Mutating a minibinder against a DUF1036 domain-containing protein

The target was a DUF1036 domain-containing protein from Pseudomonadota.

Target sequence: MHPLAIDETSSAIEVDPRELYHSTDIEITPNARYRFAASGKWKDSWITCGPEGWWGWLLQKRNRLPGRRVFLLCGVVGKDEKRAFPIGSACEWSAPPEAAEWSDRQLYFFANDWPDKYGNNHPLEPEKGGPLRVVVTRLS

Starting minibinder sequence: GVRLRLAYVVEEEEYVSRIYQVTNEDGEELYADVSREKESGLFNILVVNIFDPDDLDGVTPLAPAANLEGTWDEIVARGVEIIKEKFAQ

Modelled complex:
């Protein structure tokens, strides 16, 4: 696990939608600004989708990031659900200054789903538009 | 036959959902959450066992369908057909 230098771009991270916390080797730096770019597809038990996920009002209220799309690509720091943030296909996000006090600043990804429903999620083969890939760039 | 009732409408920034109650002659009920994304115009259908706007914890998804082209009327009719198939099981 290491921090990114300013202007450093990670290698592509293939995110496994079956994991509650898909580990990266990236340590988040307090106050740093990051750009996330994602592509590819993954599948819950019902629907194949990209990193923007798919919508259904009845399902979204129980998602780990409530009120956001099912299978929206999300990030989280230190496995603390209060530090989760939406990503989608592209996002810029700044780590808060409070991150300096966090004992664990490891970045994880997850597919926004109900906490107990990850067992039926599926990564996809390239022929079907998978896997779901993310690159991370530190901007400042 | 079945009876169709528009039970609830939800408008969100990105989509509109219309939740239809479908009741068969035996009094069994299922619900179709029919939603349309505003930007794409595409629809989803999610068939669920129950609907209570004040208590969504009991909701169980039964049959999803996504990325459907059509009019509101066409997609609602498709949702009703899915529910009829569930009643027949």
């Amino acid at each position: 696990m290491h921090p990114l230098a300013i202007d450093e771009t990670s290698s592509a991270i293939e995110v496994d939608p079956r994991e509650l916390y898909h580990s990266t080797d990236i340590e988040i730096t307090p106050n740093a600004r990051y750009r996330f770019a994602a592509s590819g597809k993954w599948k819950d038990s019902w629907i194949t989708c990209g990193p923007e996920g798919w919508w259904g009002w009845l399902l979204q209220k129980r998602n780990r990031l409530p009120g956001r799309r099912v299978f929206l690509l999300c990030g989280v720091v230190g496995k603390d659900e209060k530090r989760a943030f939406p990503i989608g296909s592209a996002c810029e996000w700044s780590a808060p200054p409070e991150a300096a006090e966090w004992s664990d600043r490891q970045l994880y990804f997850f597919a926004n789903d109900w906490p107990d429903k990850y067992g039926n999620n599926h990564p996809l083969e390239p022929e079907k538009g998978g896997p779901l890939r993310v690159v991370v760039t530190r901007l400042s | 036959g079945v009876r169709l009732r528009l039970a609830y409408v939800v408008e969100e920034e990105e989509y509109v959902s219309r939740i239809y109650q479908v009741t068969n002659e035996d009094g069994e009920e299922l619900y179709a959450d029919v939603s349309r994304e505003k930007e794409s115009g595409l629809f989803n259908i999610l068939v669920v066992n129950i609907f209570d706007p004040d208590d969504l914890d009991g909701v169980t998804p039964l049959a999803p369908a996504a990325n459907l082209e059509g009019t509101w009327d066409e997609i609602v009719a498709r949702g009703v057909e899915i529910i009829k198939e569930k009643f027949a099981q």

All structures and shifts in binding described here came from computation, not from experiment.

The first mutant carried V59F, in a binder loop. The starting design could not be placed reliably on the target, so the contacts of Val59 were unknown. Computed binding went up, and this mutant became the incumbent, the best design so far and the base for further mutations. Phe59 lay against target Leu58, Leu59 and Trp114, suggesting that the larger ring anchored the loop on a hydrophobic patch.

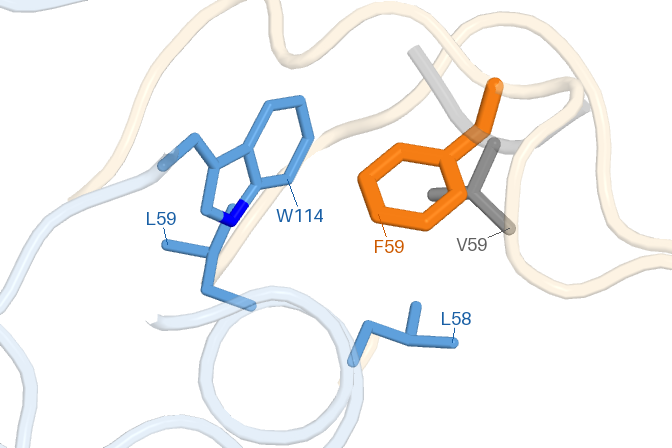
V59F beside target Leu58, Leu59 and Trp114, with the old side chain in gray, the new one in orange and target residues in blue. In every panel, a dashed line is a polar contact in that particular model; a bond that most other predictions lack is treated as absent in the text.

L42F changed a residue in the binder's fourth strand that only grazed target Trp55. Computed binding held level, and the incumbent stayed. Binder Ala66 picked up target Trp54, but Phe42 remained as peripheral as the leucine, probably too far out for its ring to matter.

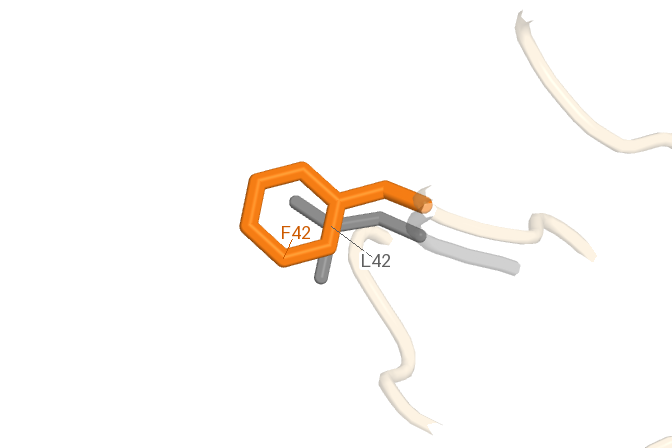
L42F, with no target residue near enough to be drawn.

F51Y/F59Y added a hydroxyl to each of two binder loop rings: Phe51, which touched target Trp57 and Leu58, and Phe59, which touched target Leu58, Leu59 and Trp114. The pair was computed to be unfavorable and was dropped. No reliable complex emerged. Burying a polar group among hydrophobic side chains may have been costly, though neither mutation was tested alone.

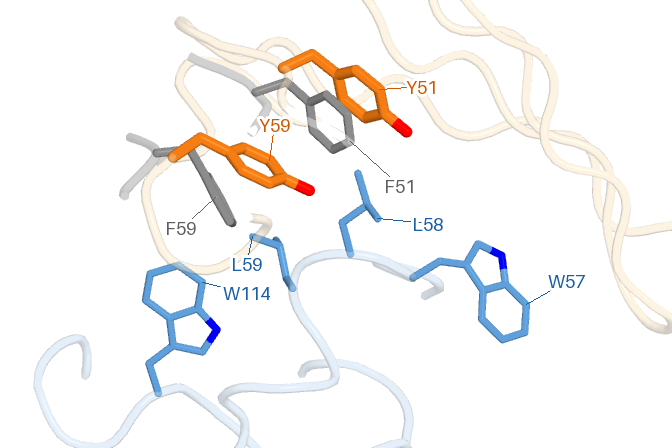
F51Y/F59Y with target Trp57, Leu58, Leu59 and Trp114.

D33W/L46F enlarged binder Asp33, on the third strand against target Leu58, and binder Leu46, on the fourth against target Leu59. Computed binding fell steeply, and both were discarded. The binder again lacked a dependable placement, perhaps because one or both rings crowded the interface.

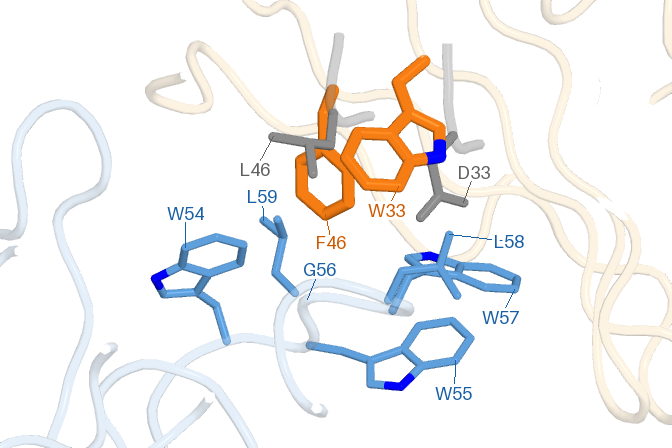
D33W/L46F with the target stretch from Trp54 to Leu59.

D33N replaced the binder's carboxylate beside target Leu58 with an amide of similar size. Computed binding went down, so Asp33 stayed. The model was too uncertain to show contacts, but the mutation may have removed a useful charge while offering no extra packing in return.

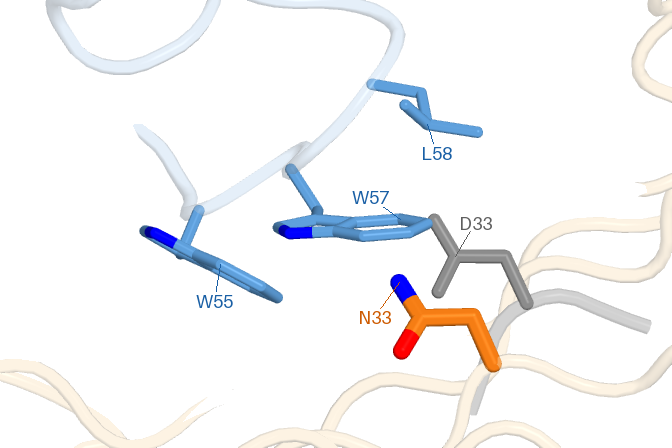
D33N with target Trp55, Trp57 and Leu58.

In a binder loop, L56W replaced a leucine that rested on target Trp57 and Lys61. This mutation was computed to be unfavorable and was set aside. With no trustworthy complex to inspect, a poor fit for the bulky indole was only a guess.

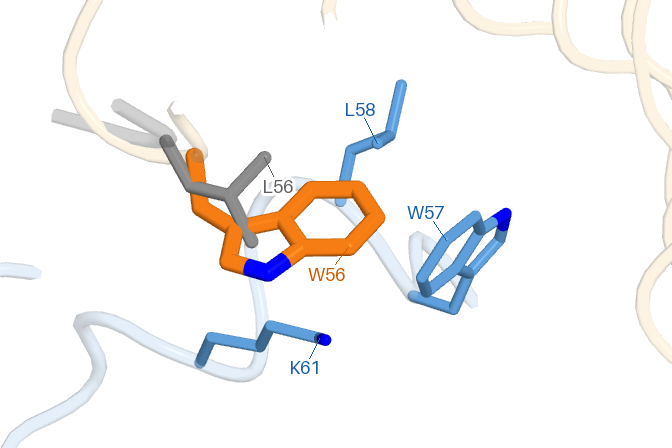
L56W with target Trp57, Leu58 and Lys61.

P64A altered the binder's fifth strand, where Pro64 met target Trp46, Ile47 and Trp54. Computed binding rose, making this mutant the incumbent. Ala64 touched the same residues, so the contacts did not explain the gain. Proline restricts the backbone and lacks an amide hydrogen, and alanine may have suited the strand better while remaining small.

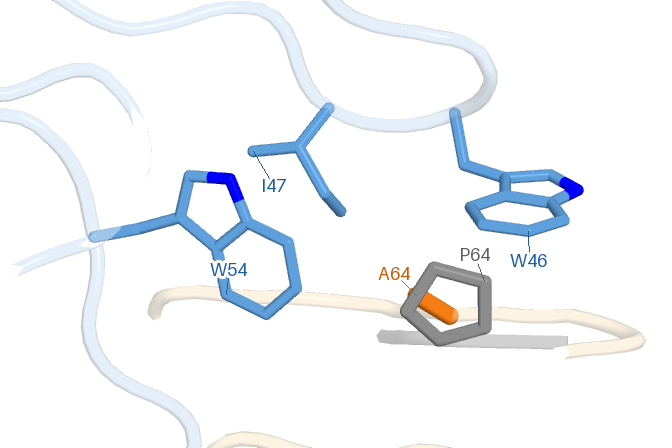
P64A with target Trp46, Ile47 and Trp54.

Y8A/E37D shortened two binder side chains. Tyr8, on the first strand, leaned on target Trp57, while Glu37, on the third, touched target Trp55 and formed a salt bridge with target Arg69. Computed binding declined, and neither mutation was kept. Asp37 retained both partners and hydrogen-bonded to target Trp55, and binder Asn44 gained contact with target Trp54, but Ala8 made no lasting contact. Loss of the tyrosine ring was the likelier cause, although it was not isolated.

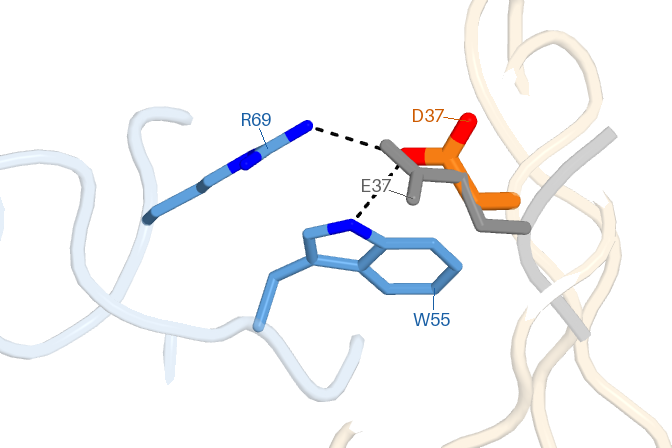
The E37D mutation with target Trp55 and Arg69.

D33L put a hydrophobic side chain in place of binder Asp33, which in this incumbent only brushed target Trp57 and Leu58. The mutation was computed to be neutral and was not adopted. Leu33 settled against both residues, and binder Ser17 reached target Trp57. However, binder Tyr8 and Tyr15 lost that tryptophan, and binder Glu37 lost its salt bridge to target Arg69, so gains and losses plausibly cancelled.

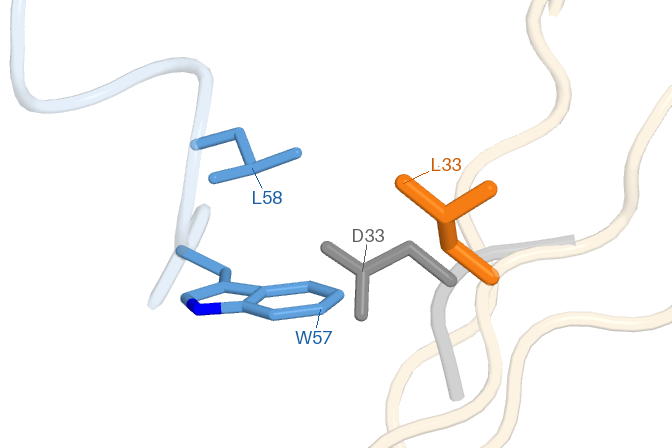
D33L with target Trp57 and Leu58.

D33E lengthened the same aspartate, at the fringe of target Trp57 and Leu58, by one methylene. Computed binding went up, and Glu33 joined the incumbent. It lay along target Gly56, Trp57 and Leu58 and hydrogen-bonded to the backbone of the latter two. Binder Glu14 also gained a salt bridge to target Arg69, and binder Ser35 traded packing on target Trp55 for a backbone hydrogen bond. The longer acid probably reached free amide groups at the start of the target helix, a site that suits negative charge.

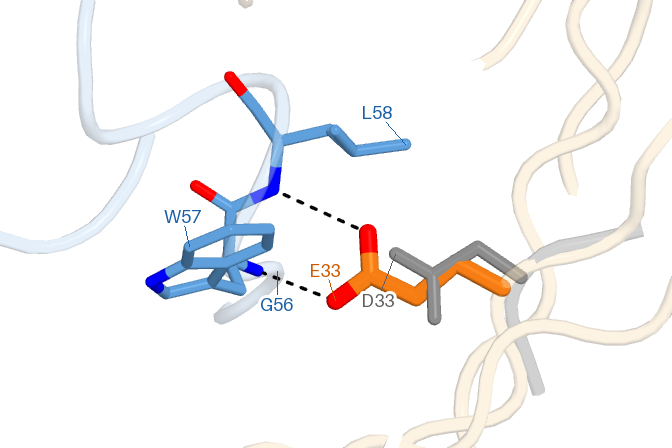
D33E with target Gly56, Trp57 and Leu58.

V10T introduced a hydroxyl where Val10, on the binder's first strand, touched target Trp57. Computed binding was essentially unchanged, and valine stayed. Thr10 made the same contact, presumably because its branched shape resembles that of valine.

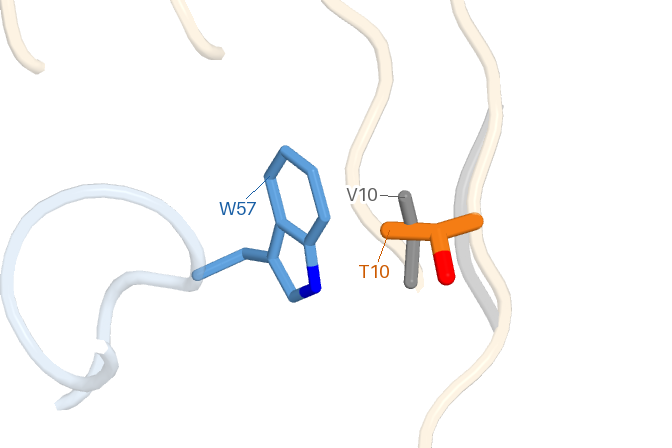
V10T with target Trp57.

Y15A/L46V trimmed residues on the binder's second and fourth strands. Tyr15 had contacted target Trp55, Trp57 and Gln60, with a hydrogen bond to the glutamine, and Leu46 had contacted target Leu58 and Leu59. The pair was computed to be strongly favorable, and the mutant became the incumbent. Ala15 kept only target Trp55, while Val46 met target Trp54 and Leu59. Binder Glu12 moved from target Trp57 to Trp55, which also gained packing from binder Glu14 and a hydrogen bond from binder Ser17. Binder Ser35 lost its hydrogen bond, and binder Glu33 its packing on target Leu58. Less bulk may have let the sheet settle around target Trp55, but the credit could not be divided between the mutations.

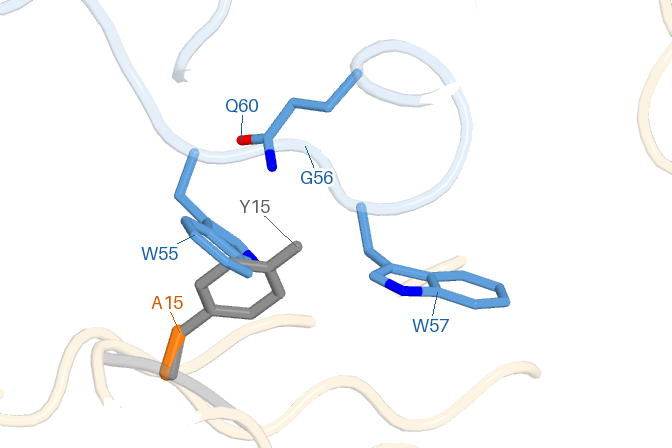
The Y15A mutation with target Trp55, Gly56, Trp57 and Gln60.

F51P/L62I changed binder Phe51, in a loop against target Leu58, and binder Leu62, which skimmed target Trp46 from the fifth strand. Computed binding hardly moved, leaving the incumbent in place. Pro51 had no stable contact, and Ile62 stayed marginal. Binder Tyr8 and Leu56 lost target Trp57 and Lys61, respectively, but a new salt bridge from binder Asp57 to that lysine may have compensated.

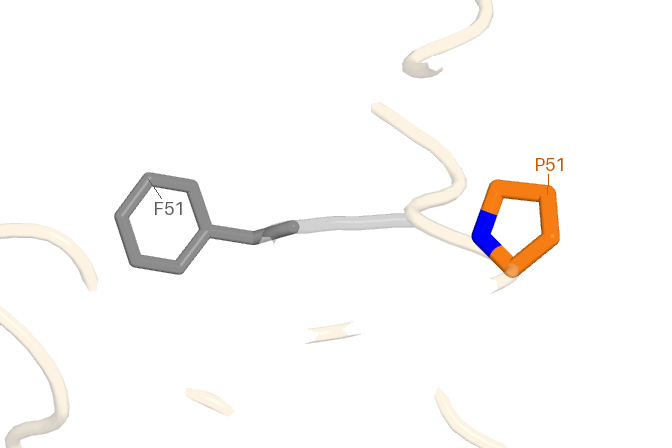
The F51P mutation, with the old binder overlaid on the new pose and no target residue close enough to draw.

E12Q removed the charge from Glu12, which lay against target Trp55 from the binder's first strand. It made no clear difference to computed binding and was not retained. Gln12 packed on the same ring, suggesting that this contact did not depend on charge.

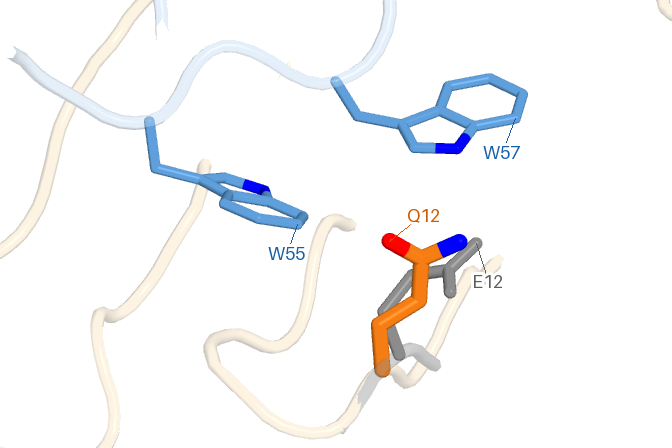
E12Q with target Trp55 and Trp57.

A64W placed a large ring on the binder's fifth strand, where Ala64 touched target Trp46 and Ile47. Computed binding dropped sharply, so alanine remained. Trp64 kept those partners and added target Ser45 and Trp54, and binder Ala66 also reached Trp54, yet binder Pro61 lost target Trp46. Despite touching more of the target, the indole may have wedged the neighboring binder loop out of position.

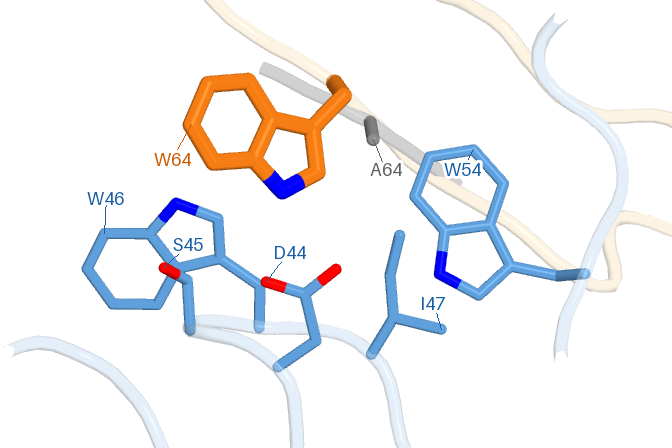
A64W with target Asp44, Ser45, Trp46, Ile47 and Trp54.

A63L enlarged the adjacent binder residue, which had only a glancing contact with target Trp46. Computed binding stayed about the same, and the incumbent was unchanged. Leu63 engaged the target no further, and binder Asn44 lost its packing on target Trp54. Side chains alternate sides along a strand, so this one probably faced away from the interface.

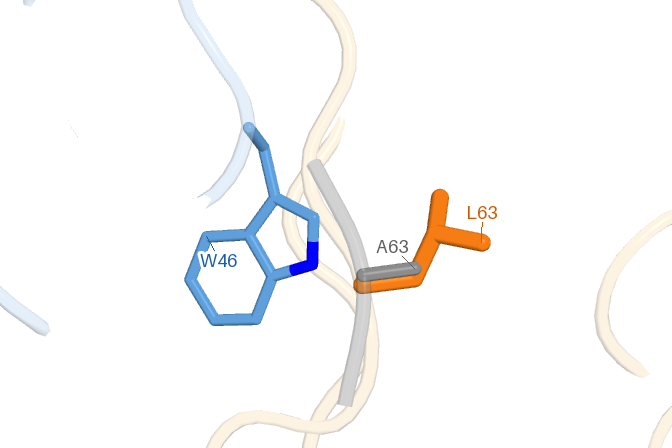
A63L with target Trp46.

V10M swapped the binder valine on target Trp57 for a longer, flexible side chain. The change was computed to be neutral and was left out. Met10 touched the same tryptophan, as valine and threonine had, which pointed to a tolerant position.

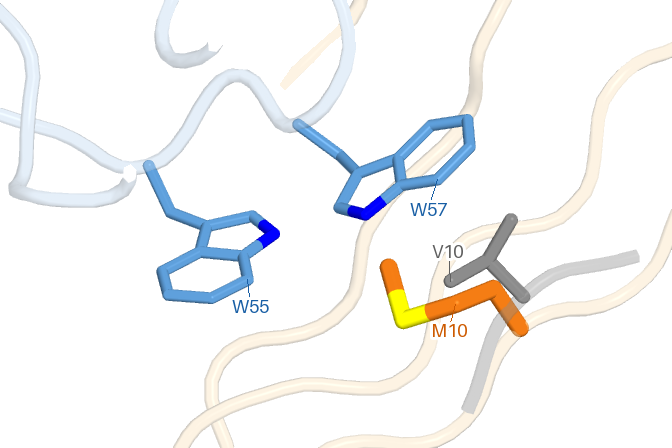
V10M with target Trp55 and Trp57.

The best design overall was Y15A/D33E/L46V/V59F/P64A. Its computed binding was far above that of the start, and its interface was predicted with confidence.

Final sequence: GVRLRLAYVVEEEEAVSRIYQVTNEDGEELYAEVSREKESGLFNIVVVNIFDPDDLDGFTPLAAAANLEGTWDEIVARGVEIIKEKFAQ

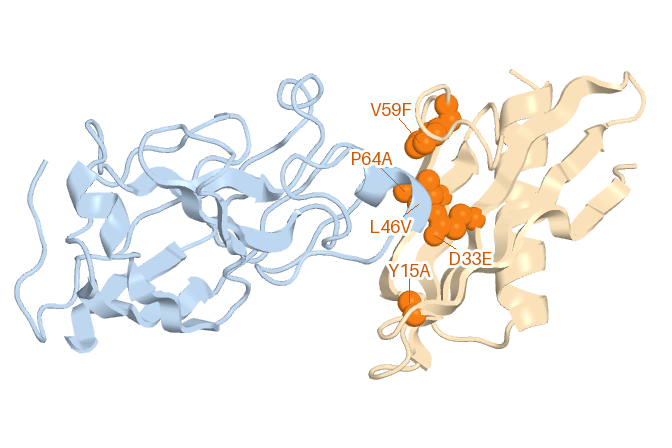
The final complex, with the target in pale blue, the binder in pale orange and side chains that differ from the start as orange spheres.

Taken together, the predictions favored a binder that covered the target's tryptophans and leucines with closely fitted hydrophobic groups. Binder position 59 was best served by phenylalanine, lying on target Leu58, Leu59, Arg62 and Trp114, with binder Pro61 alongside on target Trp46. Binder Tyr8, Ile19, Val48 and Leu56 covered target Trp57 and Leu58 between them. Polar contacts completed the fit: glutamate at binder position 33 reached the backbone at the start of the target helix, binder Glu14 and Glu37 paired with target Arg69, and binder Ser17, Glu37 and Asn44 hydrogen-bonded to target Trp55.

Elsewhere on the binder, the predictions favored small side chains, namely alanine at 64 and the combination of alanine at 15 with valine at 46. They disfavored tryptophan at 56 or 64, asparagine at 33, and the pairs D33W/L46F, F51Y/F59Y and Y8A/E37D. The mutations tried at binder positions 10, 12, 42 and 63, and at 51 with 62, made little predicted difference.